# Mutating a nanobody against a DUF3299 domain-containing protein

The target was a DUF3299 domain-containing protein from Bacteroidota: MKQRALLFFTFLSTLGFAQERLTWNTFERLVFEEVYEPTTASWVQVPVWSDELRKWNGKRVKITGYVIALDAVSETYALSAFPFSSCFFCGAAGPESVLELDLKSSKVYLTDDVITFTGLLQLNEDPLKFPLTLKEASE

The starting nanobody, numbered sequentially rather than by an antibody scheme, was: QVQLQESGGGLVQPGGSLRLSCAASGSISNAKQMGWYRQAPGKQRELVAAIINDSAIIYADSVKGRFTISRDNAKNTVYLQMNSLKPEDTAVYYCTAKEGFFGSNYWGQGTQVTVSS

Predicted starting complex, target first:
Amino acid sequence: MKQRALLFFTFLSTLGFAQERLTWNTFERLVFEEVYEPTTASWVQVPVWSDELRKWNGKRVKITGYVIALDAVSETYALSAFPFSSCFFCGAAGPESVLELDLKSSKVYLTDDVITFTGLLQLNEDPLKFPLTLKEASE
Amino acid sequence: QVQLQESGGGLVQPGGSLRLSCAASGSISNAKQMGWYRQAPGKQRELVAAIINDSAIIYADSVKGRFTISRDNAKNTVYLQMNSLKPEDTAVYYCTAKEGFFGSNYWGQGTQVTVSS
């Protein structure tokens, strides 16, 4: 009787590594609305998450992009659909074209490194944060 | 409301220098990104330089080595030192600031820079 419980436990542990390939085109339909934010006394763009897009929240995904080094002191990085000179931060692309990298371990990257990351996709509601975060991100 | 006020524009000969300043008025305590755009007659507005926090700096290829961006966070002020000016640098220069990475941009009224003999 005790050995049957061990077999079920082992079978479930192998299902935890499924991942999906994510492309930047997935978020082409992401809509933003302008909302007044009293803490900054300014109008901000708020993501409007459709039911279709919300299904991606919490999924383990693989995505390729250009690394953008945002703060050398805090080792803050973003991943971009475009190189730094034509990315969101330069005003050349929309906010759906970047995600925040939350790295699983400390590692140094250079701006415009082309890297494929795996991690847990998080869709954010806070308009002052990245709309997208890749949590526990690693190569 | 935040207002951006540019100063330091003017007429200068080729090879000359100008220093632009832009101060934010109002309650902007954590501008993540400040920078400069320019718009020449008949052209689209283009990035000149931006500084993210205190360390990530962007320059347009056309100004690298000639222009230097810096900021004073205590004053919410951004500077653009423009050296070795060329006629191609003639444009209206706009200051920008952003409260977060994804908040609204604040824009100044612009200051004219004219490089001509």
């Amino acid at each position: 009787m005790k050995q049957r419980a061990l077999l079920f436990f082992t079978f479930l542990s192998t299902l935890g590594f499924a991942q999906e390939r994510l492309t930047w085109n997935t978020f082409e339909r992401l809509v933003f609305e302008e909302v007044y934010e009293p803490t900054t006394a300014s109008w901000v763009q708020v993501p409007v998450w459709s039911d279709e897009l919300r299904k991606w929240n919490g999924k383990r995904v693989k995505i390729t992009g250009y690394v953008i080094a945002l703060d050398a002191v805090s080792e803050t990085y973003a991943l971009s659909a475009f190189p730094f000179s034509s990315c969101f931060f330069c005003g050349a692309a929309g906010p759906e074209s970047v995600l925040e990298l939350d790295l699983k371990s400390s590692k140094v990257y250079l701006t415009d490194d082309v890297i494929t990351f795996t991690g847990l996709l998080q869709l954010n509601e806070d308009p002052l944060k990245f709309p997208l975060t890749l949590k526990e991100a690693s190569e | 409301q935040v207002q951006l006020q540019e100063s330091g524009g003017g007429l200068v000969q080729p090879g000359g220098s100008l220093r632009l300043s832009c101060a934010a008025s109002g309650s902007i305590s954590n501008a993540k990104q400040m920078g400069w755009y320019r718009q020449a007659p008949g052209k689209q507005r283009e990035l000149v330089a931006a500084i993210i926090n205190d360390s990530a700096i962007i320059y347009a290829d056309s100004v690298k080595g000639r222009f230097t961006i810096s900021r004073d966070n205590a004053k919410n002020t951004v500077y653009l030192q423009m050296n070795s000016l060329k006629p191609e640098d003639t444009a209206v220069y706009y200051c920008t600031a952003k409260e977060g990475f994804f908040g609204s941009n604040y824009w100044g009224q612009g200051t004219q820079v004219t490089v001509s003999s």

Every structure below, and every gain, loss or tie, was estimated by computation rather than measured.

Trial 1. With p.Phe101Trp, p.Ser104Thr and p.Tyr106Trp in CDR3, the binder was predicted to perform about like the starting design. Trp101 covered the same target residues as phenylalanine (Leu70, Phe89 and Phe130). Thr104 kept the hydrogen bond to target Trp43 and added one between their backbones, while Trp106 rested more fully on target Ser42. The extra contact brought no clear benefit, so the starting design was retained.

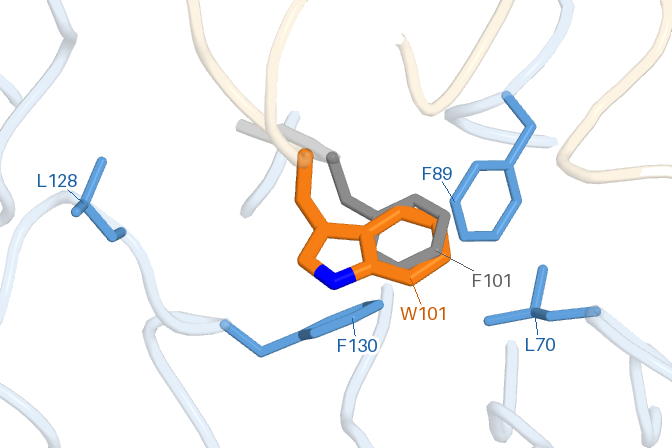
The p.Phe101Trp site, with the old side chain gray, the new one orange, and target Leu70, Phe89, Leu128 and Phe130 blue. Only one of the repeated predictions is pictured each time, with dashes for its possible hydrogen bonds; the text counts only contacts that most of the models share.

Trial 2. Combining p.Ser55Gly in CDR2 with p.Phe101Tyr made the nanobody bind worse in the prediction. Ser55 had hydrogen-bonded to the backbone of target Ala72, and Phe101 had occupied a hydrophobic patch. The variant could not be placed reliably and was dropped. Glycine removes a hydroxyl and loosens the backbone, which may have mattered, but neither mutation was tested alone.

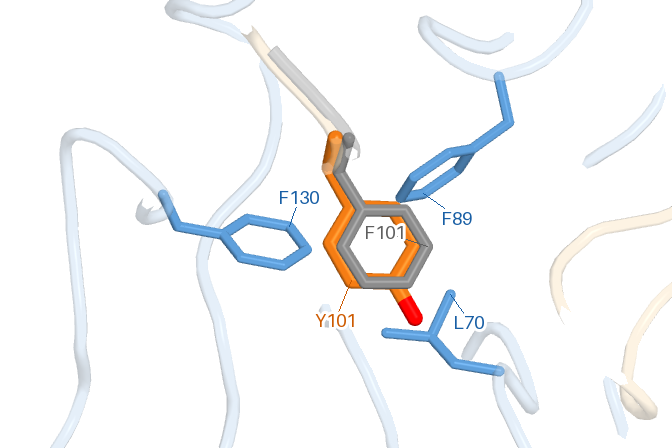
The p.Phe101Tyr site beside target Leu70, Phe89 and Phe130.

Trial 3. The pair p.Asn53Arg in CDR2 and p.Phe101Val was expected to lower affinity. Asn53 had lain against target Asp71, so arginine might seem a natural partner, but no dependable complex emerged to support that pairing. Valine may also have been too short to span target Leu70, Phe89 and Phe130. Neither mutation was kept.

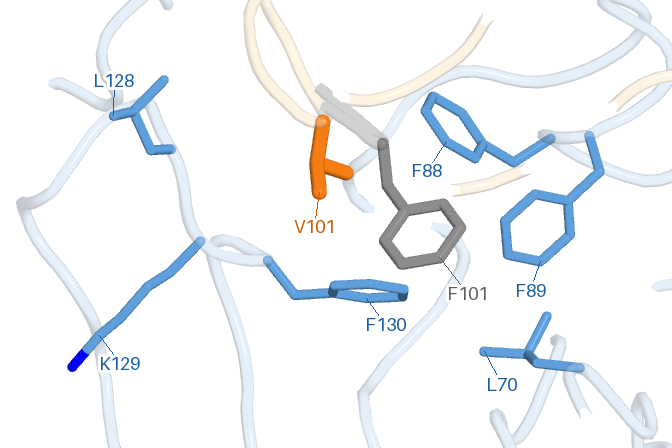
The p.Phe101Val site among target Leu70, Phe88, Phe89 and Phe130.

Trial 4. For p.Ile57Phe in CDR2 with p.Phe101Lys and p.Phe102Tyr in CDR3, the computed consequence was a loss of binding. Ile57 had only grazed target Phe84, whereas Phe102 had nestled among target Phe88, Pro95, Val98, Lys129, Phe130 and Pro131. The rejected variant's geometry was uncertain, but bringing a charge and a hydroxyl onto largely nonpolar surfaces was plausibly costly.

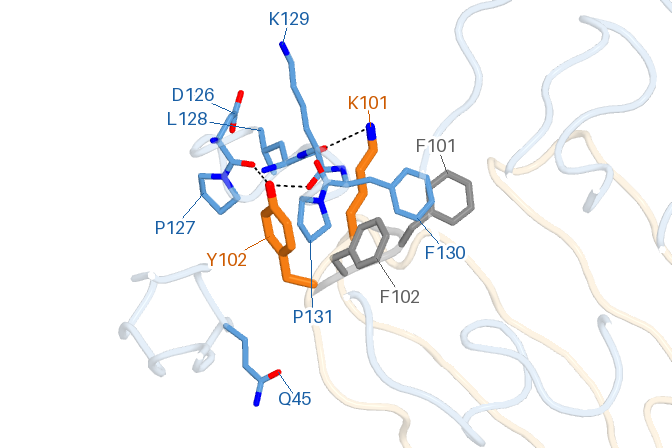
The p.Phe102Tyr and p.Phe101Lys sites with target Gln45, Lys129, Phe130 and Pro131.

Trial 5. What p.Ile52Leu, p.Ser55Arg and p.Tyr106Asp did to predicted binding was weaken it. Ile52 in CDR2 had leaned on target Leu70 and Phe89, Ser55 had bonded to target Ala72, and Tyr106 had skimmed target Thr40 and Ser42. Leucine branches differently from isoleucine and may have fitted less well, although no trustworthy structure showed the cause. The set was discarded.

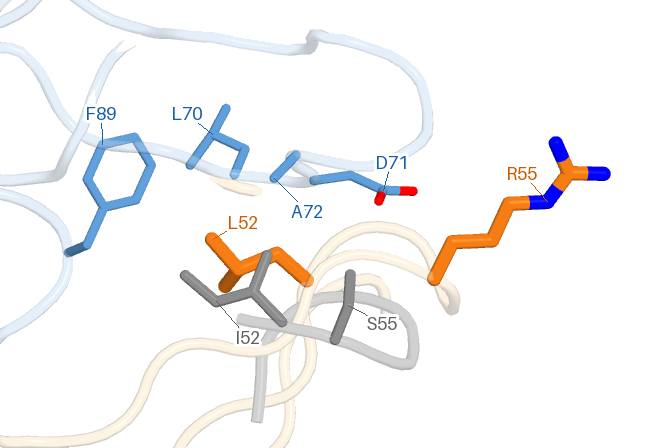
The p.Ile52Leu and p.Ser55Arg sites with target Leu70, Asp71, Ala72 and Phe89.

Trial 6. Carrying p.Gln33Tyr in CDR1 with p.Lys98Met and p.Phe102Asn in CDR3, the binder was predicted to underperform the starting design. Gln33 had hydrogen-bonded to the backbone of target Phe89, and Lys98 had brushed target Phe88. The new contacts were unresolved, but small, polar asparagine seemed a poor substitute for the enclosed ring of Phe102. None was carried forward.

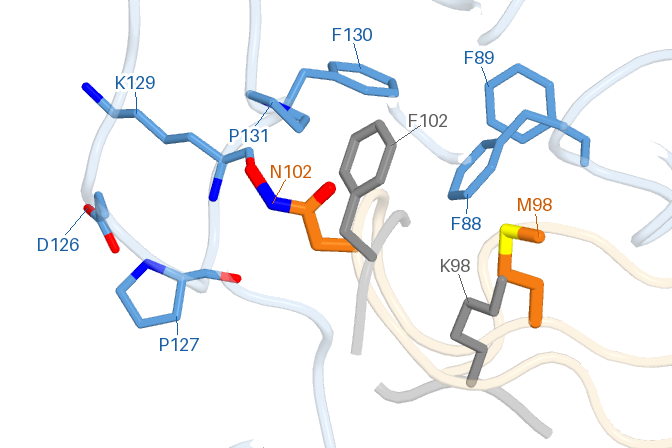
The p.Phe102Asn and p.Lys98Met sites with target Phe88, Phe89, Phe130 and Pro131.

Trial 7. Together, p.Phe101Ser, p.Phe102Leu and p.Gly103Asp made modelled binding worse. They removed both CDR3 rings that had met target Phe130 and put a charge where Gly103 had lightly touched target Val44. Lost hydrophobic contact was a reasonable explanation, though the variant had no well-defined placement. It was set aside.

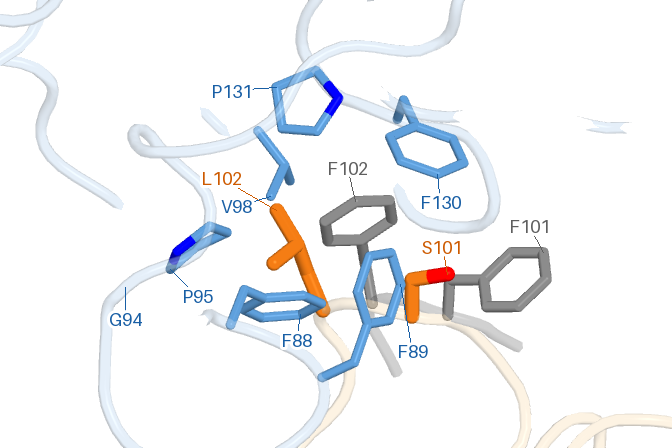
The p.Phe102Leu and p.Phe101Ser sites, laid onto the earlier design's pose, with target Phe88, Phe89, Pro95 and Phe130.

Trial 8. The pair p.Ser104Ile and p.Tyr106Ala was expected to leave affinity roughly intact. Ile104 lost serine's hydrogen bond to the backbone of target Trp43 and only grazed that residue and target Ser42. Ala106 gave up tyrosine's faint contacts. This end of CDR3 therefore appeared tolerant, and the starting design remained the best design so far.

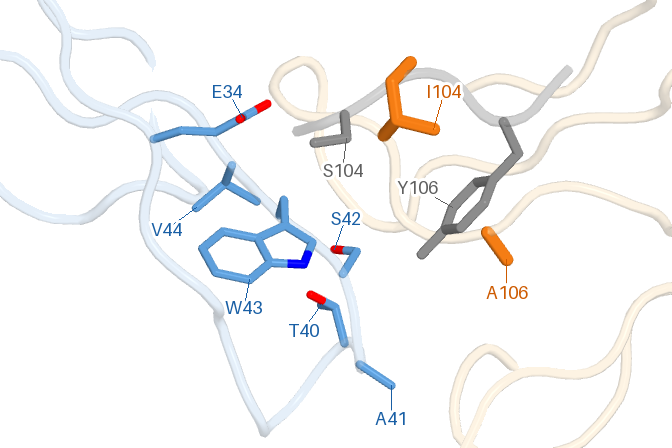
The p.Ser104Ile and p.Tyr106Ala sites with target Thr40, Ser42 and Trp43.

Trial 9. For p.Phe101Ser, p.Phe102Tyr and p.Tyr106Glu, the predicted effect on complex formation was a loss. No reliable arrangement was found, and the mutations were dropped. Because binder position 106 had tolerated both tryptophan and alanine, suspicion fell on replacing the phenylalanines around target Phe130, although the added charge could also have contributed.

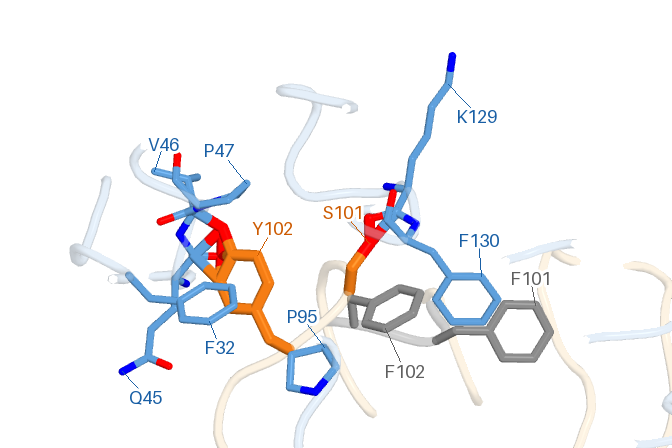
The p.Phe102Tyr and p.Phe101Ser sites with target Gln45, Pro95, Lys129 and Phe130.

Trial 10. The effect of p.Lys98Gly and p.Phe102Ile was to weaken computed binding. Isoleucine is hydrophobic but lacks the flat ring that had fitted among target Phe88, Pro95 and Phe130. Lys98 had made little target contact, yet glycine there might have made CDR3 floppier. With the complex poorly defined, either explanation remained possible, and neither mutation was kept.

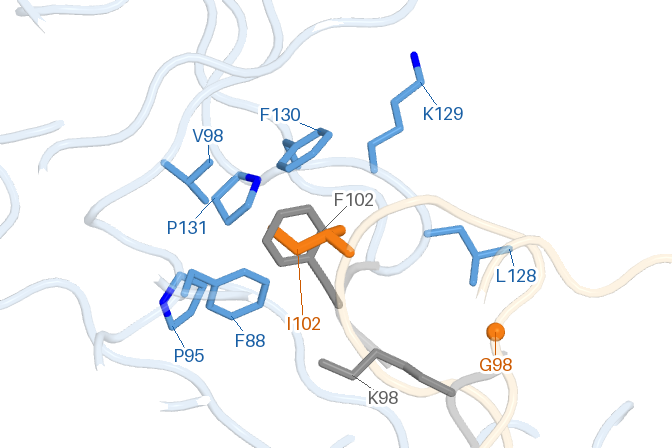
The p.Phe102Ile and p.Lys98Gly sites with target Phe88, Pro95, Val98 and Phe130.

Trial 11. With p.Gln33Ile in CDR1 and p.Ala56Leu in CDR2, the binder was predicted to outperform the starting design. Ile33 exchanged a hydrogen bond to the backbone of target Phe89 for packing against that residue. Ala56 had scarcely reached target Ala69 and Leu70, whereas Leu56 lay along target Ala69 through Ala72. Binder Phe102 also traded target Val98 for Leu128. Added nonpolar contact probably helped, and both mutations entered the best design so far.

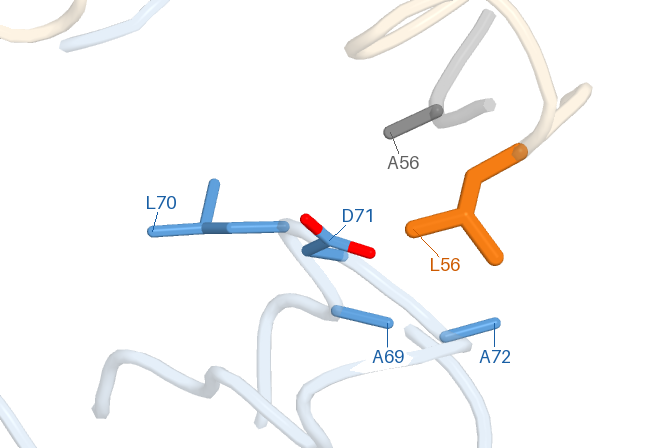
The p.Ala56Leu site with target Ala69, Leu70, Asp71 and Ala72.

Trial 12. Adding p.Ile52Trp, p.Gly103Lys and p.Asn105Asp made predicted binding far worse. Ile52 had sat against target Leu70 and Phe84, and Asn105 in CDR3 against target Gly91, while Gly103 had lacked a stable partner. Tryptophan may have crowded the interface, or the new charges may have disturbed CDR3, but the modelled complex was too uncertain to tell. All three were rejected.

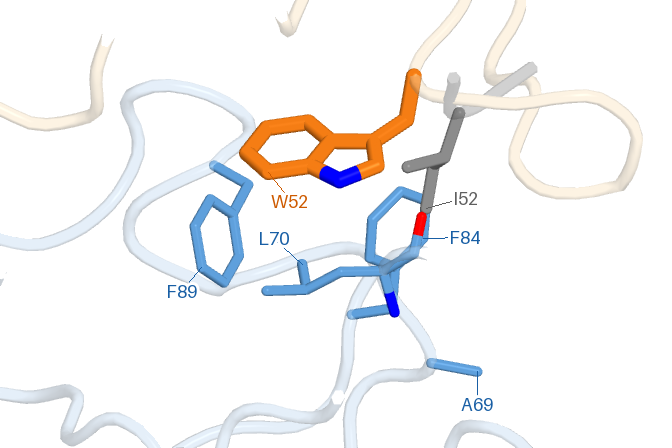
The p.Ile52Trp site with target Ala69, Leu70, Phe84 and Phe89.

Trial 13. The pair p.Ile57Thr and p.Phe101Leu was expected to raise affinity. Binder position 57 made no lasting target contact before or after, and Leu101 met target Leu70 and Phe89 just as phenylalanine had. The contacts did not explain the gain, but they suggested that position 101 could work without an aromatic ring. Both mutations were carried forward.

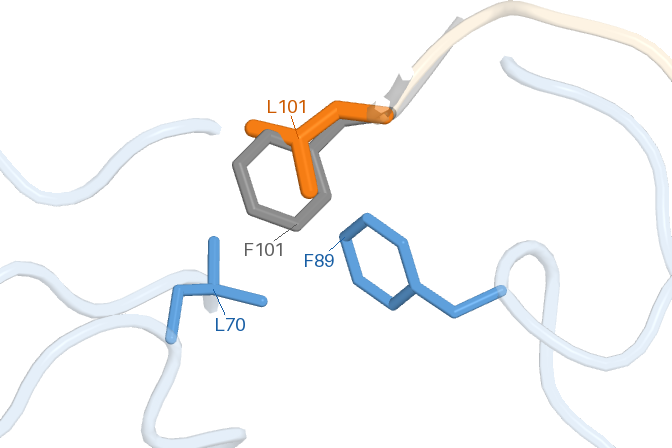
The p.Phe101Leu site beside target Leu70 and Phe89.

Trial 14. For p.Ile52Leu and p.Asp54Pro in CDR2, the computed consequence was a large loss of binding. Ile52 had rested on target Leu70, while Asp54 had no consistent target partner. The variant could not be positioned with confidence and was discarded. Proline may have distorted the loop, although this further setback with Ile52 replaced also pointed to a preference for isoleucine's shape.

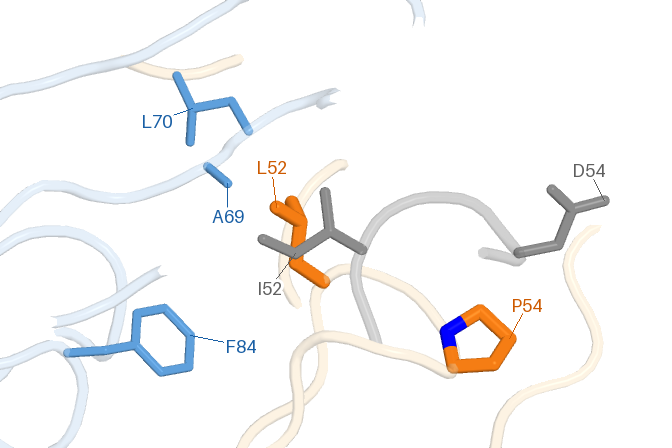
The p.Ile52Leu and p.Asp54Pro sites with target Ala69, Leu70 and Phe84.

Trial 15. What p.Ser55Glu and p.Leu101Tyr did to predicted binding was strengthen it. Tyr101 kept target Leu70 and Phe89 and also reached Thr76 and Phe130. Ser55 had by then lost steady contact, whereas Glu55 lay against target Leu70, Asp71 and Ala72, despite sharing the aspartate's charge. The binder shifted, bringing its Ile52, Asn53 and Leu56 onto target Phe89, Asp71 and Phe84, respectively, while its Ile33, Tyr37 and Leu47 lost contacts. Broader coverage may have outweighed the repulsion, and both mutations were kept. Tyr101 had also featured in the loss in trial 2, so its value likely depended on the accompanying residues.

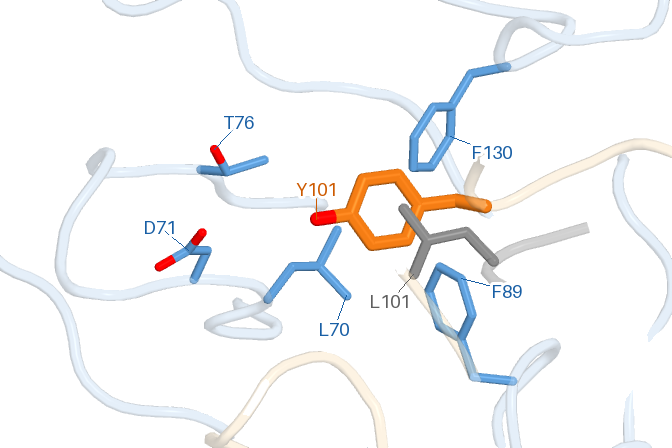
The p.Leu101Tyr site with target Leu70, Thr76, Phe89 and Phe130.

Trial 16. With p.Ile58Tyr in CDR2 and p.Glu99Leu and p.Gly103Ala in CDR3, the binder was predicted to far outperform the best design so far. Tyr58 kept target Phe84 and Cys90 and exchanged Phe89 for Ser85. Leu99 settled on target Thr40, where glutamate had no longer held a contact, and Ala103 brushed target Ser42 through Val44 instead of Pro127 and Leu128. Binder Phe102 gained a backbone hydrogen bond with target Gln45, and binder Ile33 and Leu47 met target Phe89 and Cys90, respectively, while CDR2 lost some packing on target Leu70 and Asp71. Better seating of CDR3 was a plausible cause, but credit belonged to the set, which was adopted whole.

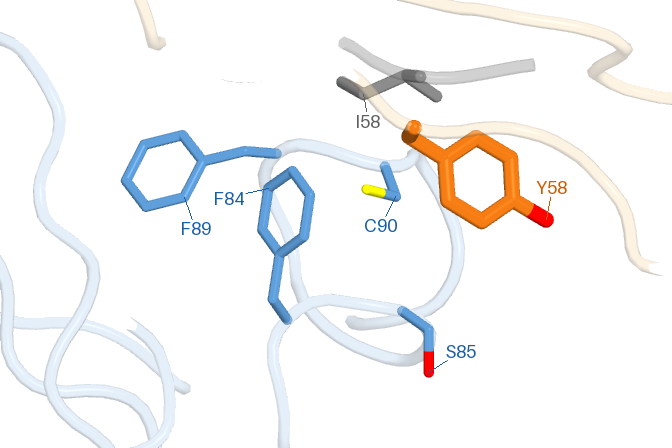
The p.Ile58Tyr site with target Phe84, Ser85, Phe89 and Cys90.

Trial 17. Introducing p.Glu55Lys and p.Leu56Ile made modelled binding far worse. Lysine removed the like-charge pairing with target Asp71 but merely grazed target Val73. Ile56 contacted target Ala69 and Leu70 rather than Phe84 and Thr111, and binder Ile52 lost target Phe89. The rearranged hydrophobic contacts may have cost more than the charge reversal offered, and neither mutation was kept.

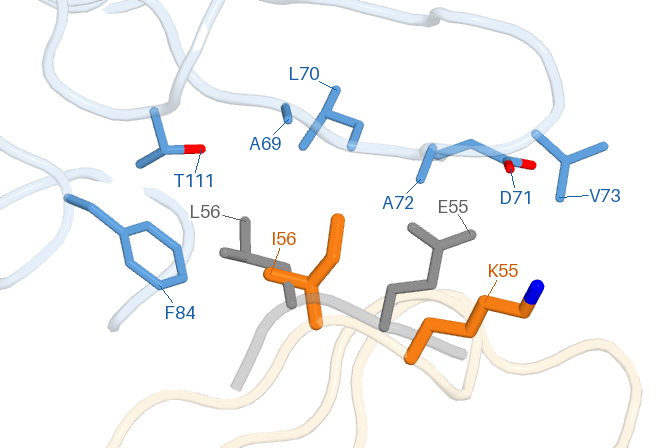
The p.Leu56Ile and p.Glu55Lys sites with target Ala69, Leu70, Asp71, Val73, Phe84 and Thr111.

The best design overall came from trial 16 and was predicted to bind far better than the start, with a confidently modelled interface. It carried p.Gln33Ile, p.Ser55Glu, p.Ala56Leu, p.Ile57Thr, p.Ile58Tyr, p.Glu99Leu, p.Phe101Tyr and p.Gly103Ala.

Its sequence was: QVQLQESGGGLVQPGGSLRLSCAASGSISNAKIMGWYRQAPGKQRELVAAIINDELTYYADSVKGRFTISRDNAKNTVYLQMNSLKPEDTAVYYCTAKLGYFASNYWGQGTQVTVSS

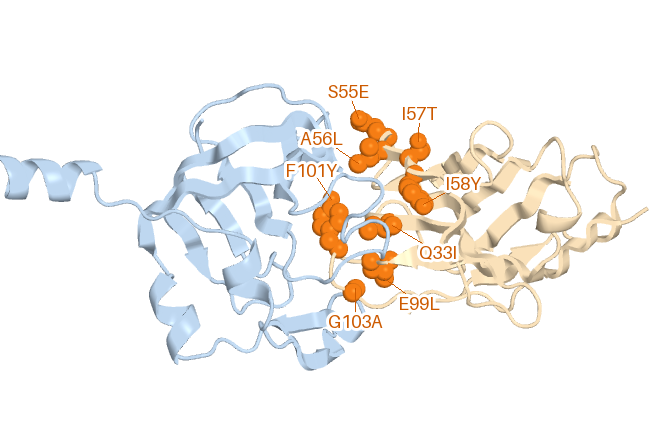
The final complex, with the target pale blue, the binder pale orange and side chains that differ from the start as orange spheres.

The predictions favored a binder that covered the target's hydrophobic surface with well-fitted side chains. In CDR3, Phe102 sat among target Phe88, Pro95, Val98, Phe130 and Pro131, and every variant replacing it fared worse, though none changed it alone. Binder position 101 suited leucine or an aromatic residue against target Leu70 and Phe89, with tyrosine in the best design. Binder Ile33, Ile52, Leu56, Tyr58 and framework Leu47 supplied aliphatic or aromatic surface around target Phe84, Phe89 and Cys90, while Leu99 covered target Thr40. Hydrogen bonds to the target backbone at Ala41, Trp43, Gln45 and Leu70 completed the interface, although binder positions 104 and 106 tolerated change.

With the caution that mutations always came in groups, the predictions favored keeping binder Ile52 and Phe102, and avoiding small or charged residues at 101, charges at 103, and positive residues at 53 or 55, however inviting target Asp71 looked.